User: My target is adenosylcobinamide kinase from Oscillospiraceae: MALLCGPSGSGKSLLAETLAQRWGNDKLYVATMEPFGDEAVQRIRRHRQQRQHKGFLSVDRYTDIGALHTHGCDTVLLECMGNLLANELYAPGGAGDRADTYILQGITALYERCTHLIVVTNEVGASADEYSSETWHYIELLGRINCLLARQSDLVAEVICGVPHFLRGEALW

The starting binder is this nanobody: QVQLVESGGGLVQAGGSLRLSCAASGSLYGVIRMGWYRQAPGKQRELVAAILGKTKIKYADSVKGRFTLSRDNAKNTVYLQMNSLKPEDTAVYYCNVFIDREYWGQGTQVTVSS

Modelled complex:
Amino acid sequence: MALLCGPSGSGKSLLAETLAQRWGNDKLYVATMEPFGDEAVQRIRRHRQQRQHKGFLSVDRYTDIGALHTHGCDTVLLECMGNLLANELYAPGGAGDRADTYILQGITALYERCTHLIVVTNEVGASADEYSSETWHYIELLGRINCLLARQSDLVAEVICGVPHFLRGEALW
Amino acid sequence: QVQLVESGGGLVQAGGSLRLSCAASGSLYGVIRMGWYRQAPGKQRELVAAILGKTKIKYADSVKGRFTLSRDNAKNTVYLQMNSLKPEDTAVYYCNVFIDREYWGQGTQVTVSS
């Protein structure tokens, strides 16, 4: 299993796709982001076409990742944990207060059904930004998920400006 | 890279109504939360209403049943319909969006006279 973290625009998505291409043949890309507005829809469409040329099968999965059908793919790329957590916390059918536990159990179940699991997540920074209480709750849960996934992962990297900084598993790159 | 512009504030009599708008420029791709906060003179900024994720809406207890939050995804715009306004609702109202960090508008003044 691999965990790639970094800010928006860090290049973590491209590196995750590259890793999936190196690790496996039958690749499933799992999108957890729901579009907001016409620009987002067009961006998703373009990215989907680009991934198809790289040999990815693409699916949308917003909650309940443990029940995801892998479609016979040996490699699963999950992008991203940040939106999956938001969906589980806030969607009517989501896990609510149990979102972190439910996601971690779901990741365990999913990993039993594929050879390679690659998880893209957002950094939980020690930013000086003043966050609202709702934002602090989300950041705490995302931080807990990221820490527990990192302990279970063979490869862990932070991505900055398209450059991976390996915390573990550089030999697996 | 997100800029937020509020409009629709002003002076209104108690019991009246106002509709605030927040237009977002830039991408809202991956938005986690969006909504409204307010700050009265000498007080801390407080939550008024927010959309959490896609569909969950949270209201402050003081505005529940009087204020309605909505959004227009095609226009990247969030609205706050404020009915049955009270003098205690007088504040600067700020639009807020959280994606990878918090983004804030400049604020719009709402003044409710008795």
């Amino acid at each position: 299993m691999a965990l790639l973290c970094g800010p928006s625009g860090s290049g973590k998505s491209l590196l995750a796709e590259t890793l999936a291409q190196r690790w496996g043949n039958d690749k499933l890309y799992v999108a957890t982001m729901e579009p907001f507005g016409d620009e987002a829809v067009q961006r998703i469409r373009r990215h989907r076409q680009q991934r198809q040329h790289k040999g990815f099968l693409s699916v949308d999965r917003y909650t309940d990742i443990g029940a995801l059908h892998t479609h016979g793919c040996d490699t699963v790329l999950l992008e991203c944990m940040g939106n999956l957590l938001a969906n589980e916390l806030y969607a009517p059918g989501g896990a609510g207060d149990r979102a972190d536990t439910y996601i971690l159990q779901g990741i365990t179940a999913l990993y039993e059904r594929c050879t390679h699991l690659i998880v893209v997540t957002n950094e939980v920074g020690a930013s000086a930004d003043e966050y609202s209480s709702e934002t602090w709750h989300y950041i705490e849960l995302l931080g807990r998920i990221n820490c527990l996934l990192a302990r279970q992962s063979d490869l862990v990297a932070e991505v900055i400006c398209g450059v991976p900084h390996f915390l573990r598993g550089e030999a697996l790159w | 890279q997100v800029q937020l512009v509020e409009s629709g504030g002003g002076l209104v009599q108690a019991g009246g109504s106002l509709r605030l708008s927040c237009a977002a420029s830039g991408s809202l791709y991956g938005v986690i939360r969006m909504g409204w906060y307010r700050q009265a003179p000498g007080k801390q900024r407080e939550l008024v209403a927010a959309i959490l994720g896609k569909t969950k809406i949270k209201y402050a207890d003081s505005v529940k049943g009087r204020f309605t939050l909505s959004r227009d995804n095609a226009k990247n715009t969030v609205y706050l319909q404020m009915n049955s306004l009270k003098p205690e609702d007088t504040a600067v109202y700020y639009c807020n969006v959280f994606i990878d960090r918090e983004y804030w508008g400049q604020g719009t003044q709402v003044t409710v006279s008795s």

Where does it sit?

Expert: It covers several target helices and loops, including a largely nonpolar patch at A86, Y90 and Y138, a more polar stretch from Y131 to T135, the region from M33 to R43, and the loop at S8. All structures and outcomes here are computed, with no binding measurements behind them. Numbering runs sequentially along each chain and follows no antibody scheme.

User: Does D100→E in the binder's CDR3 damage the interface?

Expert: No, it is predicted to benefit binding. Aspartate only rests against target S8, whereas glutamate also touches P7 and hydrogen bonds to the side chain and backbone of S8. The extra methylene probably brings the same charge within bonding distance. This variant becomes the current lead.

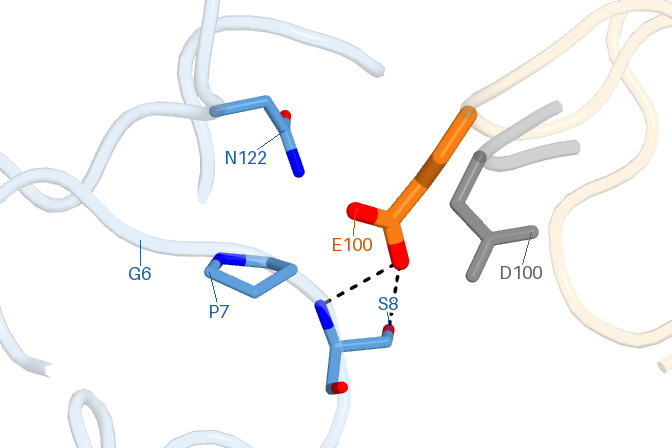
D100→E near target P7, S8 and N122, with the old side chain gray, the new one orange and target residues blue. In every panel, a dashed line is a polar contact in that particular model; the text counts only contacts that most of the models share.

User: What does G53→A + F98→Y do to affinity?

Expert: It reduces predicted affinity, so the current lead stays. In CDR2, position 53 trades a faint contact with target Y90 for equally faint ones with F36 and N87. In CDR3, tyrosine lies against target T135 and Y138 just as phenylalanine does. These contacts don't explain the decline, and neither mutation can be blamed alone.

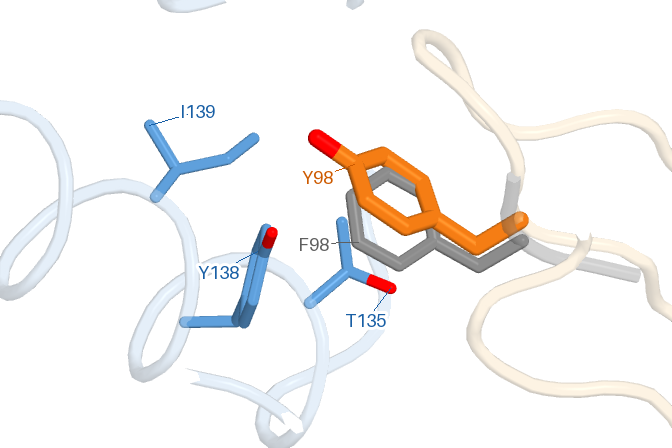
F98→Y beside target T135, Y138 and I139.

User: Would the nanobody bind better or worse after G53→R?

Expert: Better, by prediction. Where glycine only grazes target Y90, arginine hydrogen bonds to N83 and N87 and lies against A86. Its length and hydrogen bond donors seem well suited to reaching the asparagines on this helix. R53 joins E100 in the current lead.

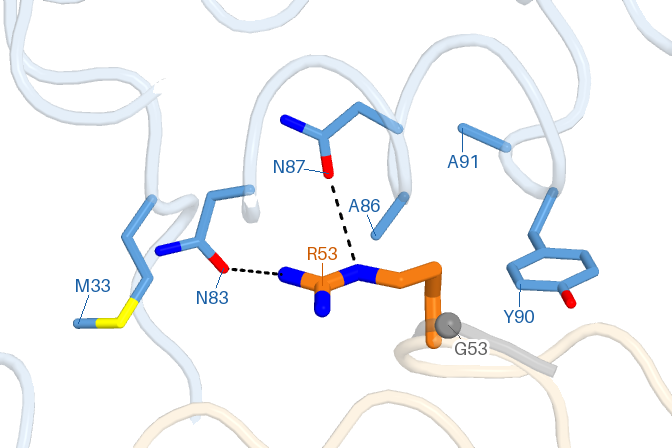
G53→R among target N83, A86, N87 and Y90.

User: Does the reversal, E100→D, harm the interface?

Expert: Yes, binding is expected to suffer. In the current lead, glutamate touches target P7 and hydrogen bonds to S8 and N122, while aspartate hardly reaches S8. The charge is unchanged, which again points to length. E100 stays.

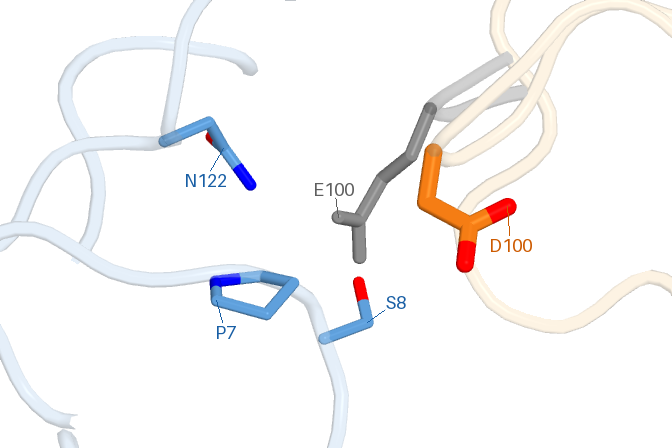
E100→D beside target P7, S8 and N122.

User: How does E102→L in CDR3 affect affinity?

Expert: It sharply reduces predicted affinity. Glutamate sits against target Y131 and hydrogen bonds to T135 and to the side chain and backbone of S132. Leucine's side chain cannot form those bonds, a plausible cause, but this variant has no reliable modelled placement to inspect. It is dropped.

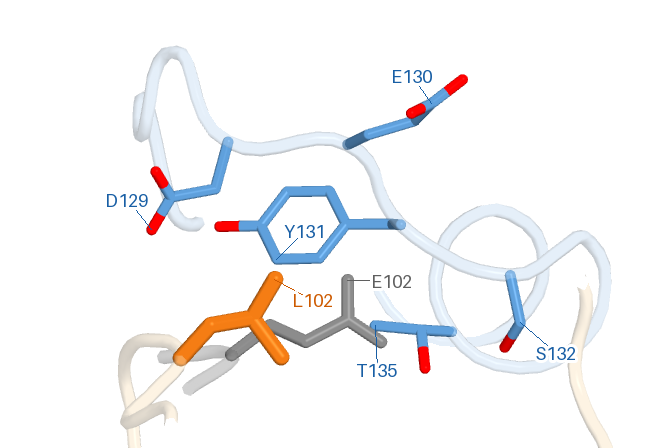
E102→L near target Y131, S132 and T135.

User: Would the nanobody bind better or worse with Y29→S in CDR1?

Expert: Worse, according to the prediction. Tyrosine spreads across target M33, A40 and R43. Serine offers a hydrogen bond to R43, which apparently cannot replace the ring's broad contact, and binder E100 also loses a hydrogen bond to target S8. The current lead keeps Y29.

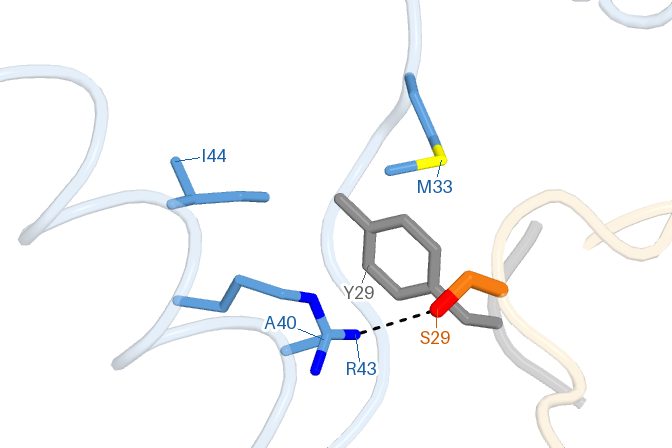
Y29→S beside target M33, A40 and R43.

User: Would G30→K, next door, damage the interface?

Expert: Yes, predicted binding suffers, so G30 stays. Glycine skims target M33 and N83, while lysine makes fuller contact with M33. That doesn't account for the loss. Perhaps the loop needs glycine's backbone freedom, or a charge is poorly accommodated here.

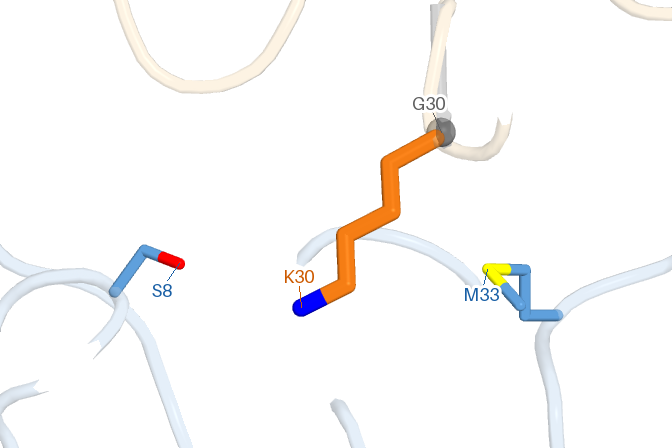
G30→K near target S8 and M33.

User: What happens to affinity with F98→L?

Expert: It is predicted to fall. Phenylalanine presses against target T135 and Y138, which leucine only brushes. Both side chains are hydrophobic, so the ring's reach and flat face probably matter. F98 is retained.

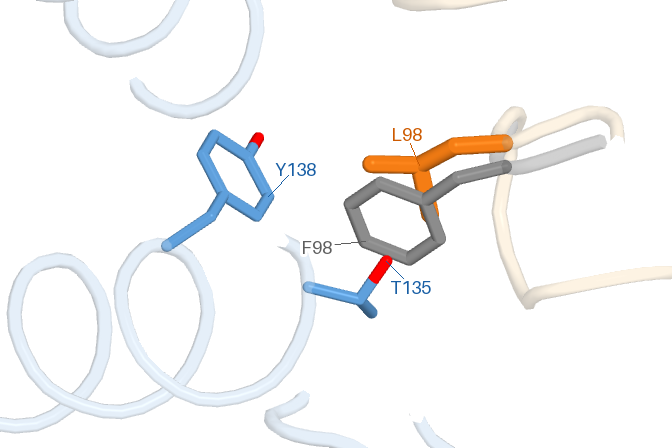
F98→L beside target T135 and Y138.

User: After I32→G in CDR1, would the nanobody bind better or worse?

Expert: Far worse, in the prediction. Isoleucine nestles against target A86, Y90 and Y138, and with glycine no dependable bound arrangement emerges. Removing the side chain presumably leaves a gap over this nonpolar patch and may loosen the loop. The current lead is unchanged.

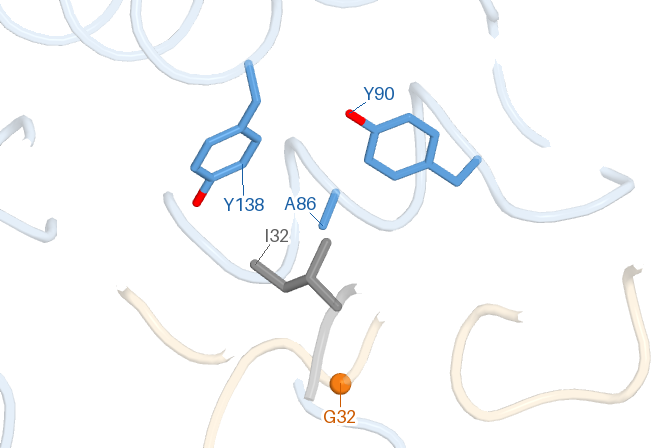
I32→G among target A86, Y90 and Y138.

User: Does R33→I + L52→F hurt the interface?

Expert: No, binding is expected to benefit. In CDR1, arginine's hydrogen bonds to target S132 and T135 give way to isoleucine's close contact with E134 and T135. In CDR2, phenylalanine keeps leucine's contact with target Y90 and extends to E134. Binder R53 and K56 also settle against target Y90, while binder Y37 shifts its hydrogen bond from the side chain of target E134 to its backbone.

A snugger fit may outweigh the lost bonds, though the credit cannot be divided between the mutations. Both enter the current lead.

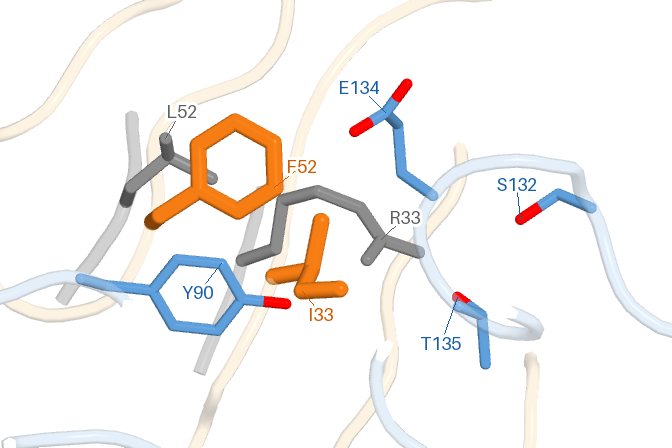
R33→I + L52→F near target Y90, S132, E134 and T135.

User: What does F98→S do to affinity?

Expert: It greatly lowers predicted affinity. In the current lead, the ring touches target I139 as well as T135 and Y138, whereas the serine variant cannot be placed with confidence. A small polar group probably covers this helix even less well than leucine does. F98 stays.

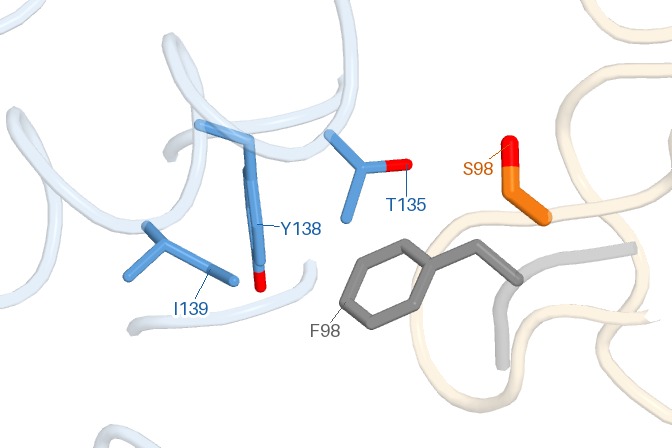
F98→S beside target T135, Y138 and I139.

User: Better or worse after S27→R in CDR1?

Expert: Worse, as modelled. Serine hydrogen bonds to target E39. Arginine might seem a natural partner for that glutamate, but it loses the bond and ends up near target R43, where the positive charges probably repel. The current lead keeps S27.

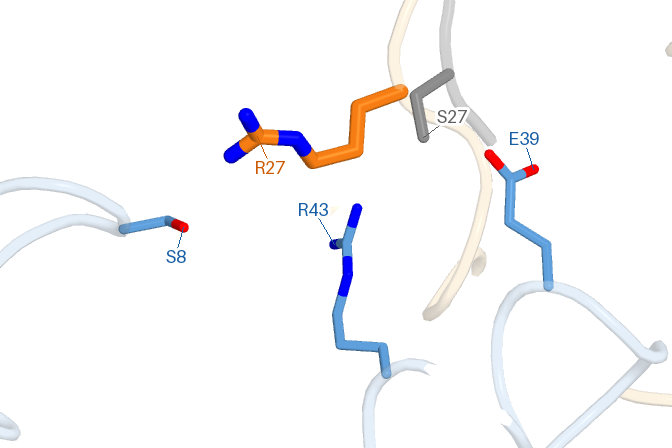
S27→R near target S8, E39 and R43.

User: Does I33→V damage the interface?

Expert: Yes, predicted binding suffers badly. Isoleucine leans on target E134 and T135, but valine holds no consistent contact, and binder Y37 loses its hydrogen bond to the backbone of target E134. Being one carbon smaller apparently leaves valine short of the surface. I33 stays.

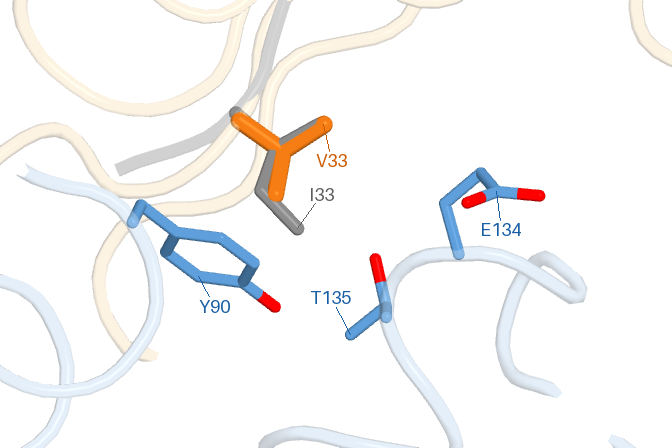
I33→V near target Y90, E134 and T135.

User: How does K54→P in CDR2 change affinity?

Expert: It reduces computed affinity. Lysine forms a salt bridge with target E34 and rests against F36, while proline touches A91 instead. Binder R53 also shifts its contacts toward target N83 and away from A86 and Y90. Both the lost charge pair and proline's constrained backbone could contribute. K54 is kept.

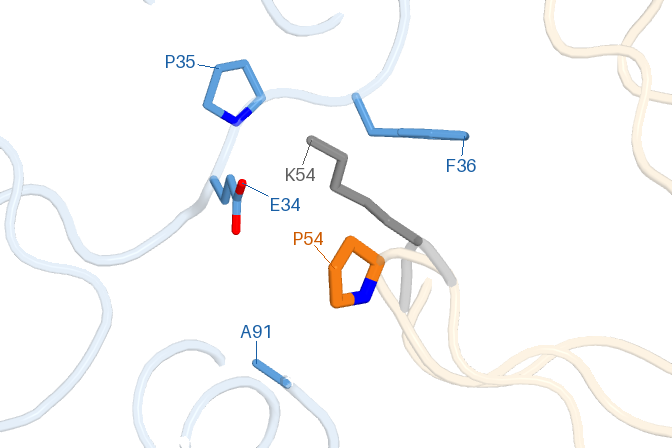
K54→P near target E34, F36 and A91.

User: Would the nanobody bind better or worse with E102→K?

Expert: Much worse, the prediction indicates. Glutamate accepts hydrogen bonds from target S132 and T135, and the lysine variant yields no trustworthy complex. Lysine reverses the charge and its ammonium group cannot accept hydrogen bonds, so, like leucine, it probably forfeits those interactions. It is set aside.

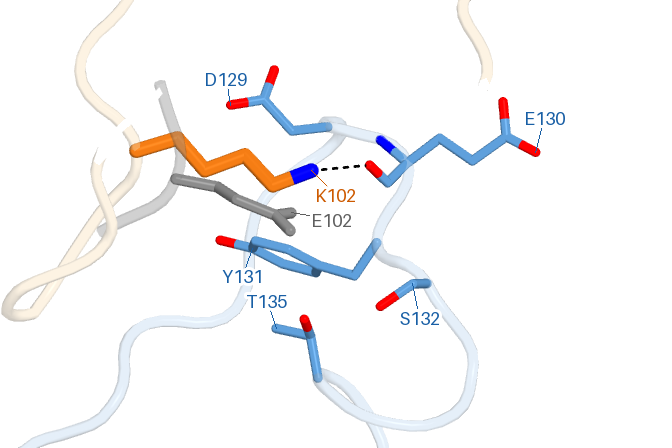
E102→K near target Y131, S132 and T135.

User: Is I33→S + K54→R harmful to the interface?

Expert: Yes, binding is predicted to suffer greatly, and neither mutation is kept. Arginine preserves lysine's salt bridge to target E34 and contact with F36. Serine loses isoleucine's hold on target E134 and T135, and binder Y37 again loses its bond to the target backbone. The resemblance to I33→V makes position 33 the likelier cause, although this variant doesn't isolate it.

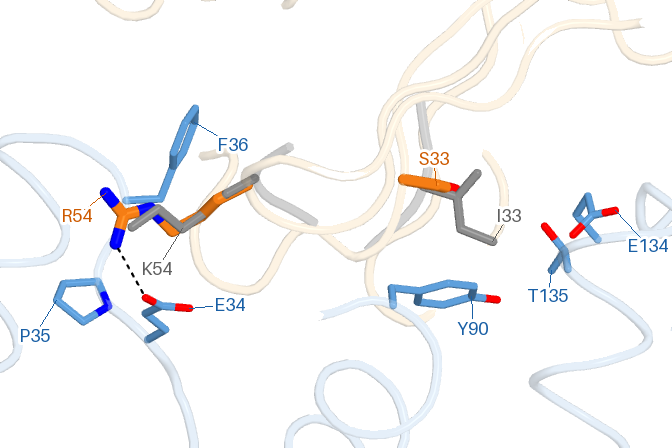
I33→S + K54→R near target E34, F36, E134 and T135.

User: What does E102→D do to affinity?

Expert: It cuts predicted affinity steeply, so E102 stays. Aspartate still hydrogen bonds to target T135 and the S132 backbone, but loses the bond to the S132 side chain and the close fit against Y131 and S132. Binder Y37 and K58 also lose some contact with target E134. Charge alone seems insufficient without glutamate's reach.

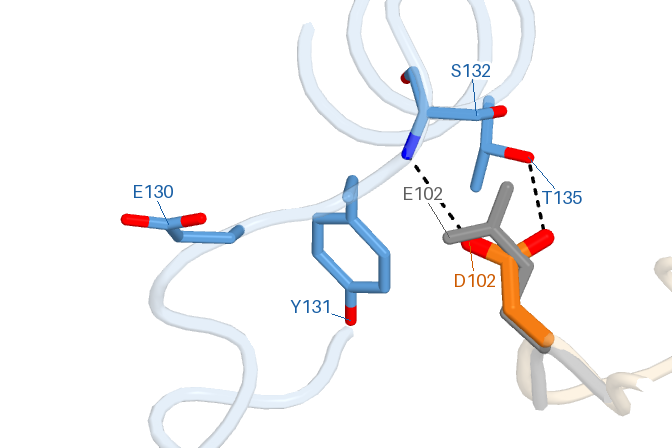
E102→D beside target Y131, S132 and T135.

User: Which design comes out best overall?

Expert: The one carrying R33→I + L52→F + G53→R + D100→E: QVQLVESGGGLVQAGGSLRLSCAASGSLYGVIIMGWYRQAPGKQRELVAAIFRKTKIKYADSVKGRFTLSRDNAKNTVYLQMNSLKPEDTAVYYCNVFIEREYWGQGTQVTVSS

It is predicted to bind far better than the starting nanobody, and its interface is modelled with confidence.

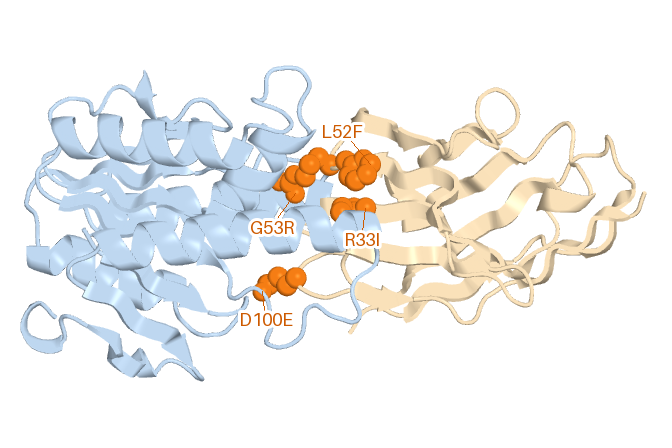
The whole final complex, with the target pale blue, the binder pale orange and side chains that differ from the start as orange spheres.

User: So what does this target want from a binder?

Expert: The predictions favor polar side chains long enough to reach their partners: glutamate at binder position 102 for target S132 and T135, glutamate at 100 for target S8 and N122, and arginine at 53 for target N83 and N87.

They also favor well-fitted nonpolar bulk. Binder I32 covers target A86, Y90 and Y138, binder F98 lies along target T135, Y138 and I139, and binder Y29 spans target M33, A40 and R43. Isoleucine suits position 33, against target E134 and T135, while the neighboring phenylalanine at 52 is supported only in combination with it. Binder S27 and K54 appear worth keeping for target E39 and E34, respectively.

The predictions disfavor positive charge at binder positions 27, 30 and 102, leucine at 102, proline at 54, and smaller side chains at 29, 32 and 98. Even conservative shortening, from glutamate to aspartate at 100 or 102 or from isoleucine to valine at 33, is expected to weaken binding.